# Side-chain replacements in a minibinder against a pentapeptide repeat protein

A tryptophan in a short helix provided the most distinctive feature of an otherwise loop-rich site on the target, a pentapeptide repeat-containing protein from *Streptomyces*. Its binding partner was a designed helical minibinder of 91 residues. All structures and binding outcomes described here came from computational prediction, not measurement.

Target sequence: MFLSAADLRAADLRGVVMKGSILSTADMCGAWLADARCDGAVMYRVDLRGAILNDATFVETMLDGADLRETSGLTAQQFASAFIDAETRLPDDLAHDPWVAARLTDCIAWAEGNHTKRCPPPTPRPQLPTSASM

Starting binder sequence: MSLFSRRYSKEDVEPAKKLSRRLYNRYKEGEIPEEALKHYIRFITILMGPRAERIVREIRRYLSDRSLSEEEYAERIARAIKRLLEMLDAQ

Structure prediction before any mutation:
């Protein structure tokens, strides 16, 4: 889908398939995106403030410059394979999350040509969770 | 009517450049991210229209050509992406 600059405020987009869709600068403030499939989408500078993002997928989604403040249901795991940059605005709990910070570091390094790491692979969680048991 | 003949929203030029750089780097490092490439050529086709048509056609041909070695394929795709990025930088 091609929805650049679209007005999608408070839109009901639950479970919508938007893989590879282009949504640059769309206004999605307060949108309902639970279970939405945004993998590979271009969400450059989208306004997602107050959006509901429970179980939405963002694998290789461009979130550079996106505004995600006051979102609900967003987790650090959803960012592990998303593209973000220094302009991406995060809700407070994720803005200080060490996993999200590690992902941002990987994305910045890749953007600057320091590509000893593959940017698209999930950035591993920095701390050792005991869930490593099989 | 062309939905994005080649002069649609300026907001898409910068993300197209970012995708081009990322994808170029992936192919240069020996990845073969074909799903990402397919999304990219769809975006570039819509954004740039006739200006990119020849290069996009070349990319699609390489995607289907099983006679190329992996190294030849990756190098050709990377060069094609670099040319598209140069066109985007020149506007």
């Amino acid at each position: 889908m091609f929805l650049s600059a679209a007005d999608l405020r408070a839109a009901d987009l639950r479970g919508v398939v938007m893989k590879g869709s282009i949504l640059s600068t769309a206004d999605m403030c307060g949108a309902w995106l639970a279970d939405a499939r945004c993998d590979g989408a271009v969400m450059y500078r989208v306004d997602l403030r107050g959006a509901i993002l429970n179980d939405a997928t963002f694998v290789e989604t461009m979130l550079d410059g996106a505004d995600l403040r006051e979102t609900s249901g967003l987790t650090a795991q959803q960012f592990a394979s998303a593209f973000i940059d220094a302009e991406t605005r995060l809700p407070d709990d994720l803005a200080h999350d060490p996993w999200v910070a590690a992902r941002l570091t990987d994305c910045i390094a890749w953007a600057e040509g320091n590509h000893t790491k593959r940017c698209p692979p999930p950035t591993p969680r920095p701390q050792l969770p005991t869930s490593a048991s099989m | 009517m062309s939905l994005f003949s080649r002069r649609y929203s300026k907001e898409d030029v910068e993300p197209a450049k970012k995708l081009s750089r990322r994808l170029y780097n992936r192919y240069k490092e020996g990845e073969i991210p074909e799903e990402a490439l397919k999304h990219y050529i769809r975006f570039i086709t819509i954004l740039m229209g006739p200006r990119a048509e020849r290069i996009v056609r070349e990319i699609r041909r390489y995607l289907s050509d099983r006679s190329l070695s992996e190294e030849e394929y990756a190098e050709r795709i990377a060069r094609a992406i670099k040319r598209l990025l140069e066109m985007l930088d020149a506007q």

In the starting model, the binder's first helix ran from the target's Ser4 and Ser24, across Tyr44, Met62 and Asp64, to the tryptophan, Trp110. Its second helix rested on the target's Phe2, Gly20, Ile22 and Val42. Each round introduced one or two replacements into the running best, initially the starting design.

## K18Y and E29T

The variant carrying K18Y and E29T was predicted to bind far worse and was dropped. In the first helix, binder Lys18 had lain against the target's Tyr44 and Met62 and formed a salt bridge with Asp64, whereas Glu29 had only grazed Trp110. The variant could not be placed reliably on the target. Loss of the lysine's charge was a plausible cause, although the two replacements were not separated.

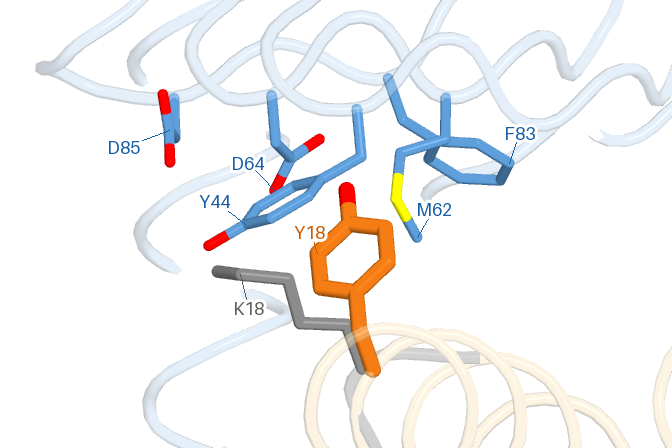
K18Y laid onto the earlier design's pose near target Tyr44, Met62 and Asp64, with the old side chain gray, the new one orange and target residues blue. These views use one predicted model apiece and draw its polar contacts as dashes; the text counts only contacts that most of the models share.

## L19M

Against the running best, L19M was predicted to leave binding about the same. Binder Leu19, in the first helix, had packed against the target's Met62, while methionine only brushed Met62 and Val42. Close packing here appeared dispensable, and leucine was retained.

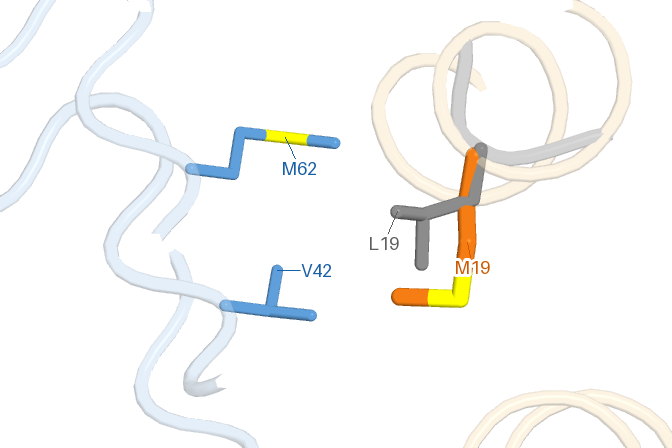
L19M beside target Val42 and Met62.

## P15A

Computationally, the binder carrying P15A bound better and became the running best. Binder Pro15 had touched the target's Val42, Tyr44 and Met62, and alanine kept the latter two. Elsewhere, binder Glu11 gained packing on Tyr44, Glu14 a hydrogen bond to it, and Asn25 a hydrogen bond to the Trp110 backbone, while Arg26 left target Pro120. Proline lacks the amide hydrogen that a regular helix uses, so alanine may have let the first helix settle more favorably.

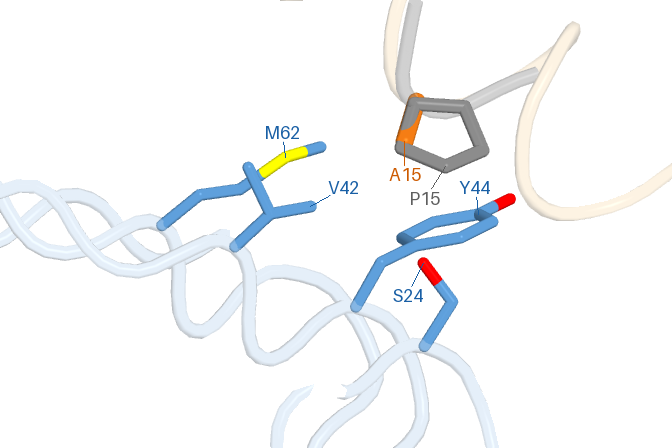
P15A near target Val42, Tyr44 and Met62.

## E29R

Introducing E29R decreased the predicted affinity, and the replacement was discarded. Binder Glu29, at the end of the first helix, had by now packed on the target's Trp110. Arginine instead hydrogen-bonded to His115, while binder Asn25 lost its packing on Trp110 and His39 its contact with target Lys19. The new bond apparently did not repay these losses, and a positive charge may also have been ill suited to the neighborhood of target Lys117 and Arg118.

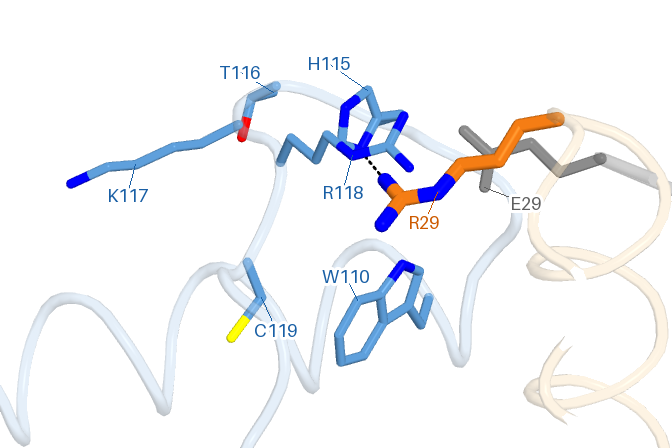
E29R among target Trp110, His115, Lys117 and Arg118.

## I32Y

The I32Y variant was modelled as a stronger binder than the running best and succeeded it. Binder Ile32, in the loop after the first helix, had made no persistent contact with the target. Tyrosine packed against Pro124 and Arg125 in the target's proline-rich tail, and binder Asp12 regained contact with target Phe2. Aromatic rings pack well against proline and arginine, which probably helped extend the interface onto the tail.

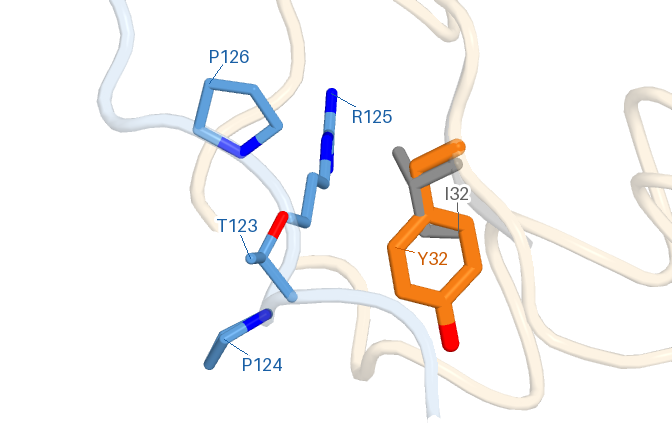
I32Y beside target Pro124 and Arg125, with the old binder laid onto the new pose.

## E11Q and F43L

Predicted binding after E11Q and F43L was reduced, and neither was kept. Binder Gln11 packed on the target's Thr25 and Tyr44 as glutamate had. In the second helix, Phe43 had covered target Ile22 and Val42, but leucine reached only Ile22. Binder Arg22 gained contacts with target Ile84, Trp110 and Ala111, whereas the Glu14 salt bridge to target Arg45, Lys18 packing on Tyr44 and Glu29 packing on Trp110 disappeared. Poorer coverage of the hydrophobic patch was a possible explanation, but F43L was not tested alone.

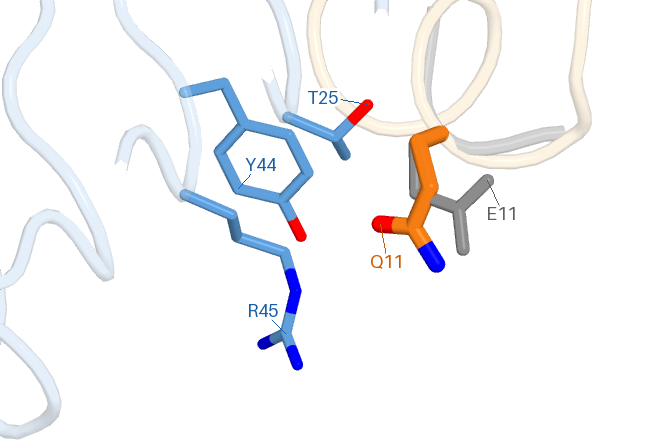
E11Q near target Thr25, Tyr44 and Arg45.

## E11V

The E11V variant brought neither gain nor loss in predicted binding and was set aside. Valine preserved the packing of binder Glu11 on the target's Thr25 and Tyr44, and binder Arg26 picked up target Phe83. The position therefore seemed not to require a charge, which indirectly strengthened the suspicion of F43L in the preceding round.

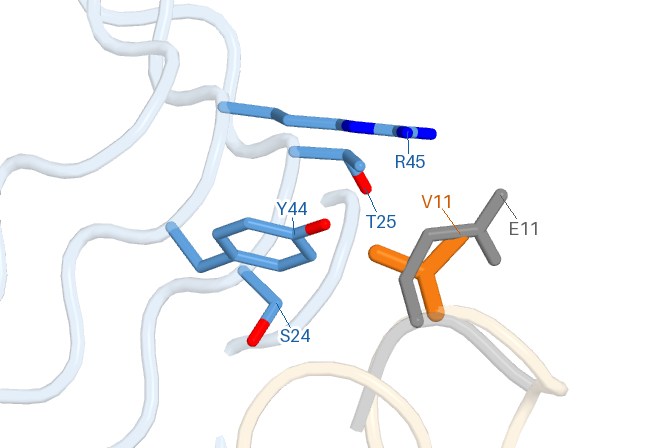
E11V near target Thr25 and Tyr44.

## E14Q

Against the running best, E14Q left the expected affinity essentially unchanged, so glutamate remained. In the first helix, binder Gln14 kept both the packing and the hydrogen bond with the target's Tyr44 but gave up the salt bridge to Arg45. Binder Arg7 also gained contact with target Phe2. The salt bridge apparently contributed little, as is common for exposed ion pairs.

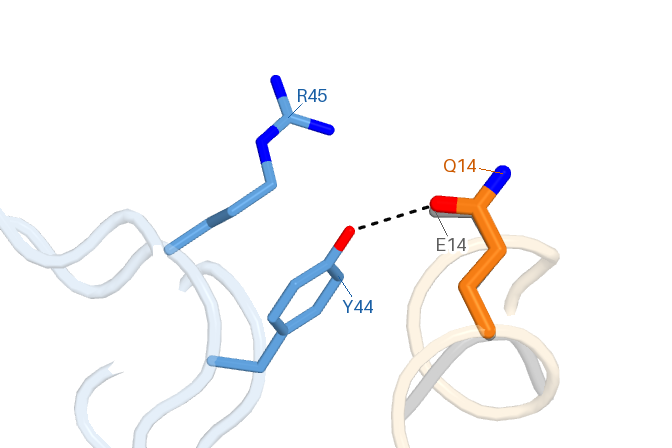
E14Q beside target Tyr44 and Arg45.

## D12E and E29K

Computationally, the binder carrying D12E and E29K bound far worse than the running best and was rejected. Binder Asp12 had hydrogen-bonded to the target's Ser4 and Ser24, and the longer glutamate kept Ser4 and the packing on Phe2 but lost Ser24. Lys29 still packed on target Trp110 and His115 and added a bond to the His115 backbone, while binder His39 left target Gly20. Either a poorer fit between the serines or the charge reversal at position 29 could have been responsible.

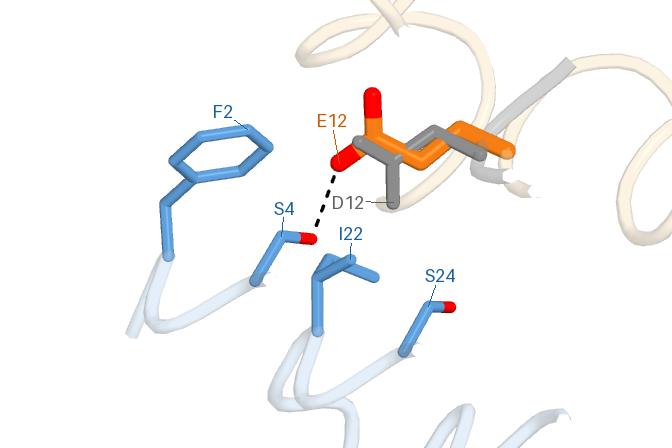
D12E near target Phe2, Ser4 and Ser24.

## R26N and L63D

Introducing R26N and L63D left the predicted affinity about level, and neither was carried forward. In the first helix, binder Arg26 had formed a salt bridge with the target's Glu60 and packed on Trp110, whereas asparagine merely grazed the tryptophan. In the third helix, the backbone hydrogen bond from position 63 to target Arg125 was lost. Binder Leu19 shifted from target Met62 to Phe83, Pro33 reached Glu60, and Glu35 approached the like-charged Asp39. The new packing may have offset the losses, but the contacts did not clearly explain the tie.

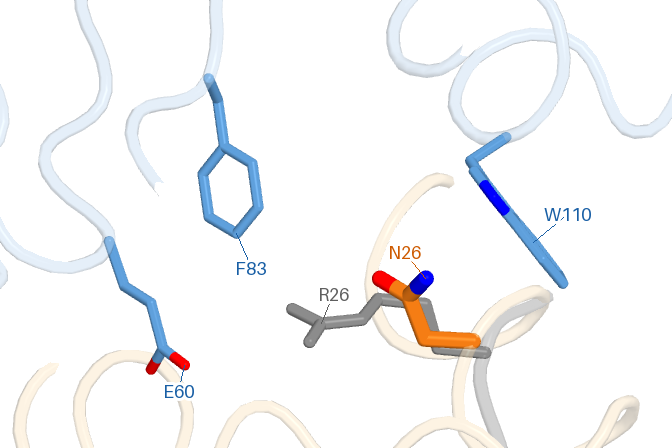
R26N near target Glu60, Phe83 and Trp110.

## I46Q

The I46Q variant was modelled as roughly equivalent to the running best and was not adopted. Binder Ile46, in the second helix, had packed on the target's Phe2, while glutamine only skimmed Ile22. Binder Asp12 also lost Phe2, and Arg26 gained target Phe83. This hydrophobic contact at the edge of the site seemed to carry little weight.

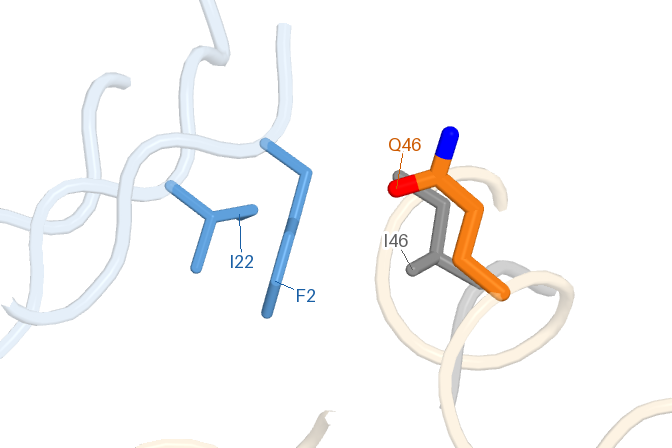
I46Q near target Phe2 and Ile22.

## R7G and H39Y

Predicted binding after R7G and H39Y was little changed, and the running best stood. Binder position 7, in the opening loop, made only glancing contact with the target's Phe2 as either residue. In the second helix, Tyr39 kept the histidine's contacts with target Lys19, Gly20 and Gly40 and added Asp39. Binder Arg22 and Arg26 gained target Trp110 and Phe83, respectively, while Lys18 lost Tyr44. The larger ring was accommodated without evident benefit.

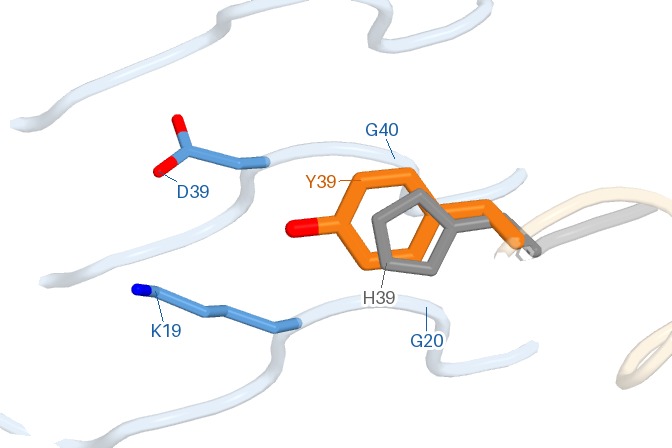
H39Y over target Lys19, Gly20, Asp39 and Gly40.

## E31D and R66P

The variant with E31D and R66P was predicted to bind better and became the running best. Binder Glu31, in the loop after the first helix, had packed on the target's Trp110 and Pro122. The shorter aspartate left Trp110, kept Pro122, formed a salt bridge with Arg118, and hydrogen-bonded to both the backbone and side chain of Thr123. In a later loop, Pro66 packed on target Leu128 as arginine had. Binder Leu68 gained a backbone hydrogen bond to target Arg125, and Arg26 reached Phe83. The aspartate's polar network offered an explanation, but proline may also have stiffened its loop, and neither replacement was isolated.

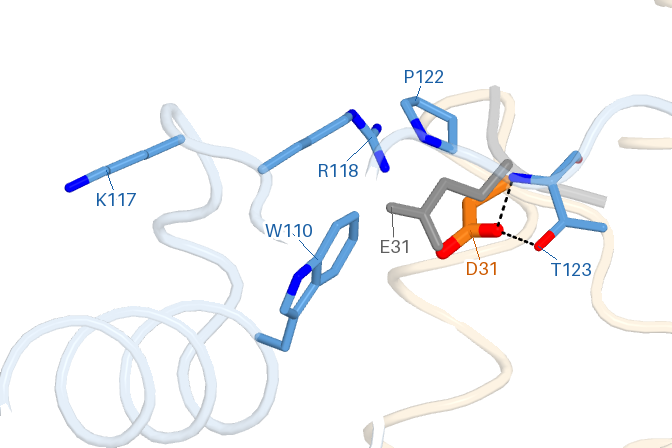
E31D among target Trp110, Arg118, Pro122 and Thr123.

## H39S

Against the running best, H39S was predicted to make little difference, and histidine was retained. Binder Ser39 exchanged packing on the target's Lys19 and Gly20 for contact with Gly40, including a bond to its backbone. Binder Leu19 moved from target Met62 to Phe83 and Pro33 reached Glu60 and Phe83, while Arg26 lost its Glu60 salt bridge and Tyr32 lost Pro124. Together with the tyrosine variant, this suggested a position tolerant of very different sizes.

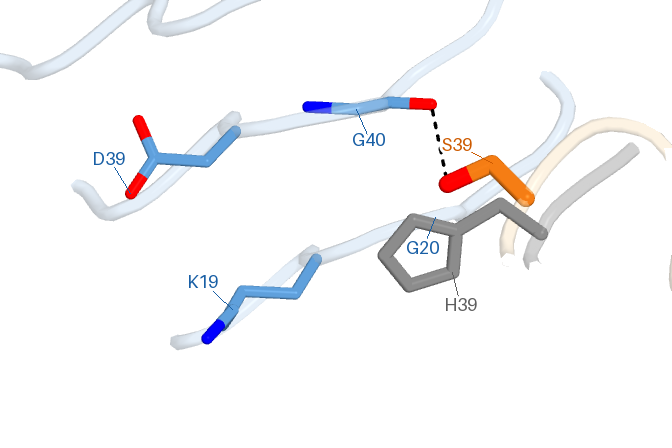
H39S near target Lys19, Gly20, Asp39 and Gly40.

## K18F

Computationally, the binder carrying K18F bound far worse and was discarded. Binder Lys18 had packed on the target's Tyr44 and Met62 while forming salt bridges with both Asp64 and Asp85. With phenylalanine, no dependable binding arrangement emerged. This single replacement echoed the earlier tyrosine variant, suggesting that a bulky neutral ring could not substitute for a flexible chain delivering positive charge to the aspartates.

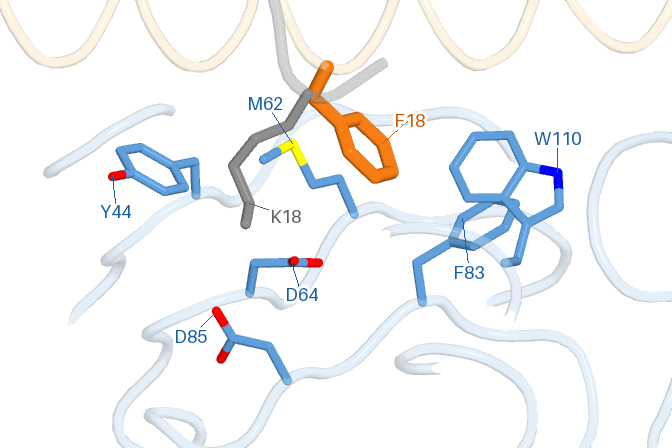
K18F near target Tyr44, Met62, Asp64 and Asp85.

## R26D and E29Y

Introducing R26D and E29Y greatly decreased the predicted affinity, and both were rejected. Binder Asp26 lost the arginine's salt bridge to the target's Glu60 and its packing on Phe83, and scarcely reached Trp110. Tyr29 kept target His115 but lost Trp110 and the backbone hydrogen bond to Arg118. Binder Glu11 gained a salt bridge to target Arg45, while Asp12 lost Phe2. Since the Asn26 variant had been tolerated, losing arginine seemed an insufficient explanation. Repulsion from Glu60, the loss of Glu29, or both may have contributed.

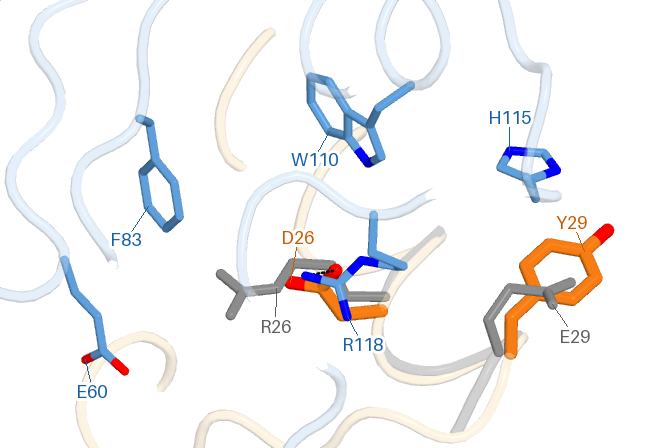
E29Y and R26D near target Glu60, Phe83, Trp110, His115 and Arg118.

## The final design and the preferences of the target

The best design overall combined P15A, I32Y, E31D and R66P. It was predicted to bind far better than the starting design, with a confidently modelled interface.

Final binder sequence: MSLFSRRYSKEDVEAAKKLSRRLYNRYKEGDYPEEALKHYIRFITILMGPRAERIVREIRRYLSDPSLSEEEYAERIARAIKRLLEMLDAQ

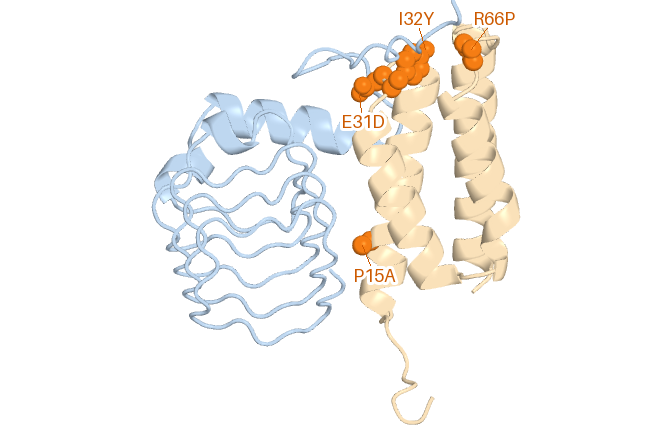
The final complex, with the target pale blue, the binder pale orange and side chains differing from the start as orange spheres.

The predictions favored a regular first helix, with alanine at binder position 15 against the target's Tyr44 and Met62, and lysine at 18 reaching Asp64 and Asp85. They also favored engaging the target's tail through an aromatic residue at 32 on Pro124 and Arg125 and, as a pair, a short acid at 31 by Arg118 and Thr123 with proline at 66. Glutamate at 29, beside Trp110, outperformed every variant that replaced it. On evidence from paired replacements only, aspartate was preferred at 12 between the target's serines, and phenylalanine at 43 over Ile22 and Val42.

Binder positions 7, 11, 14, 19, 39, 46 and 63 tolerated the changes seen in the level rounds, as did 26 with asparagine. The predictions argued most clearly against aromatic residues at 18, and also against proline at 15, arginine at 29 and, less certainly, an acid at 26 facing the target's Glu60.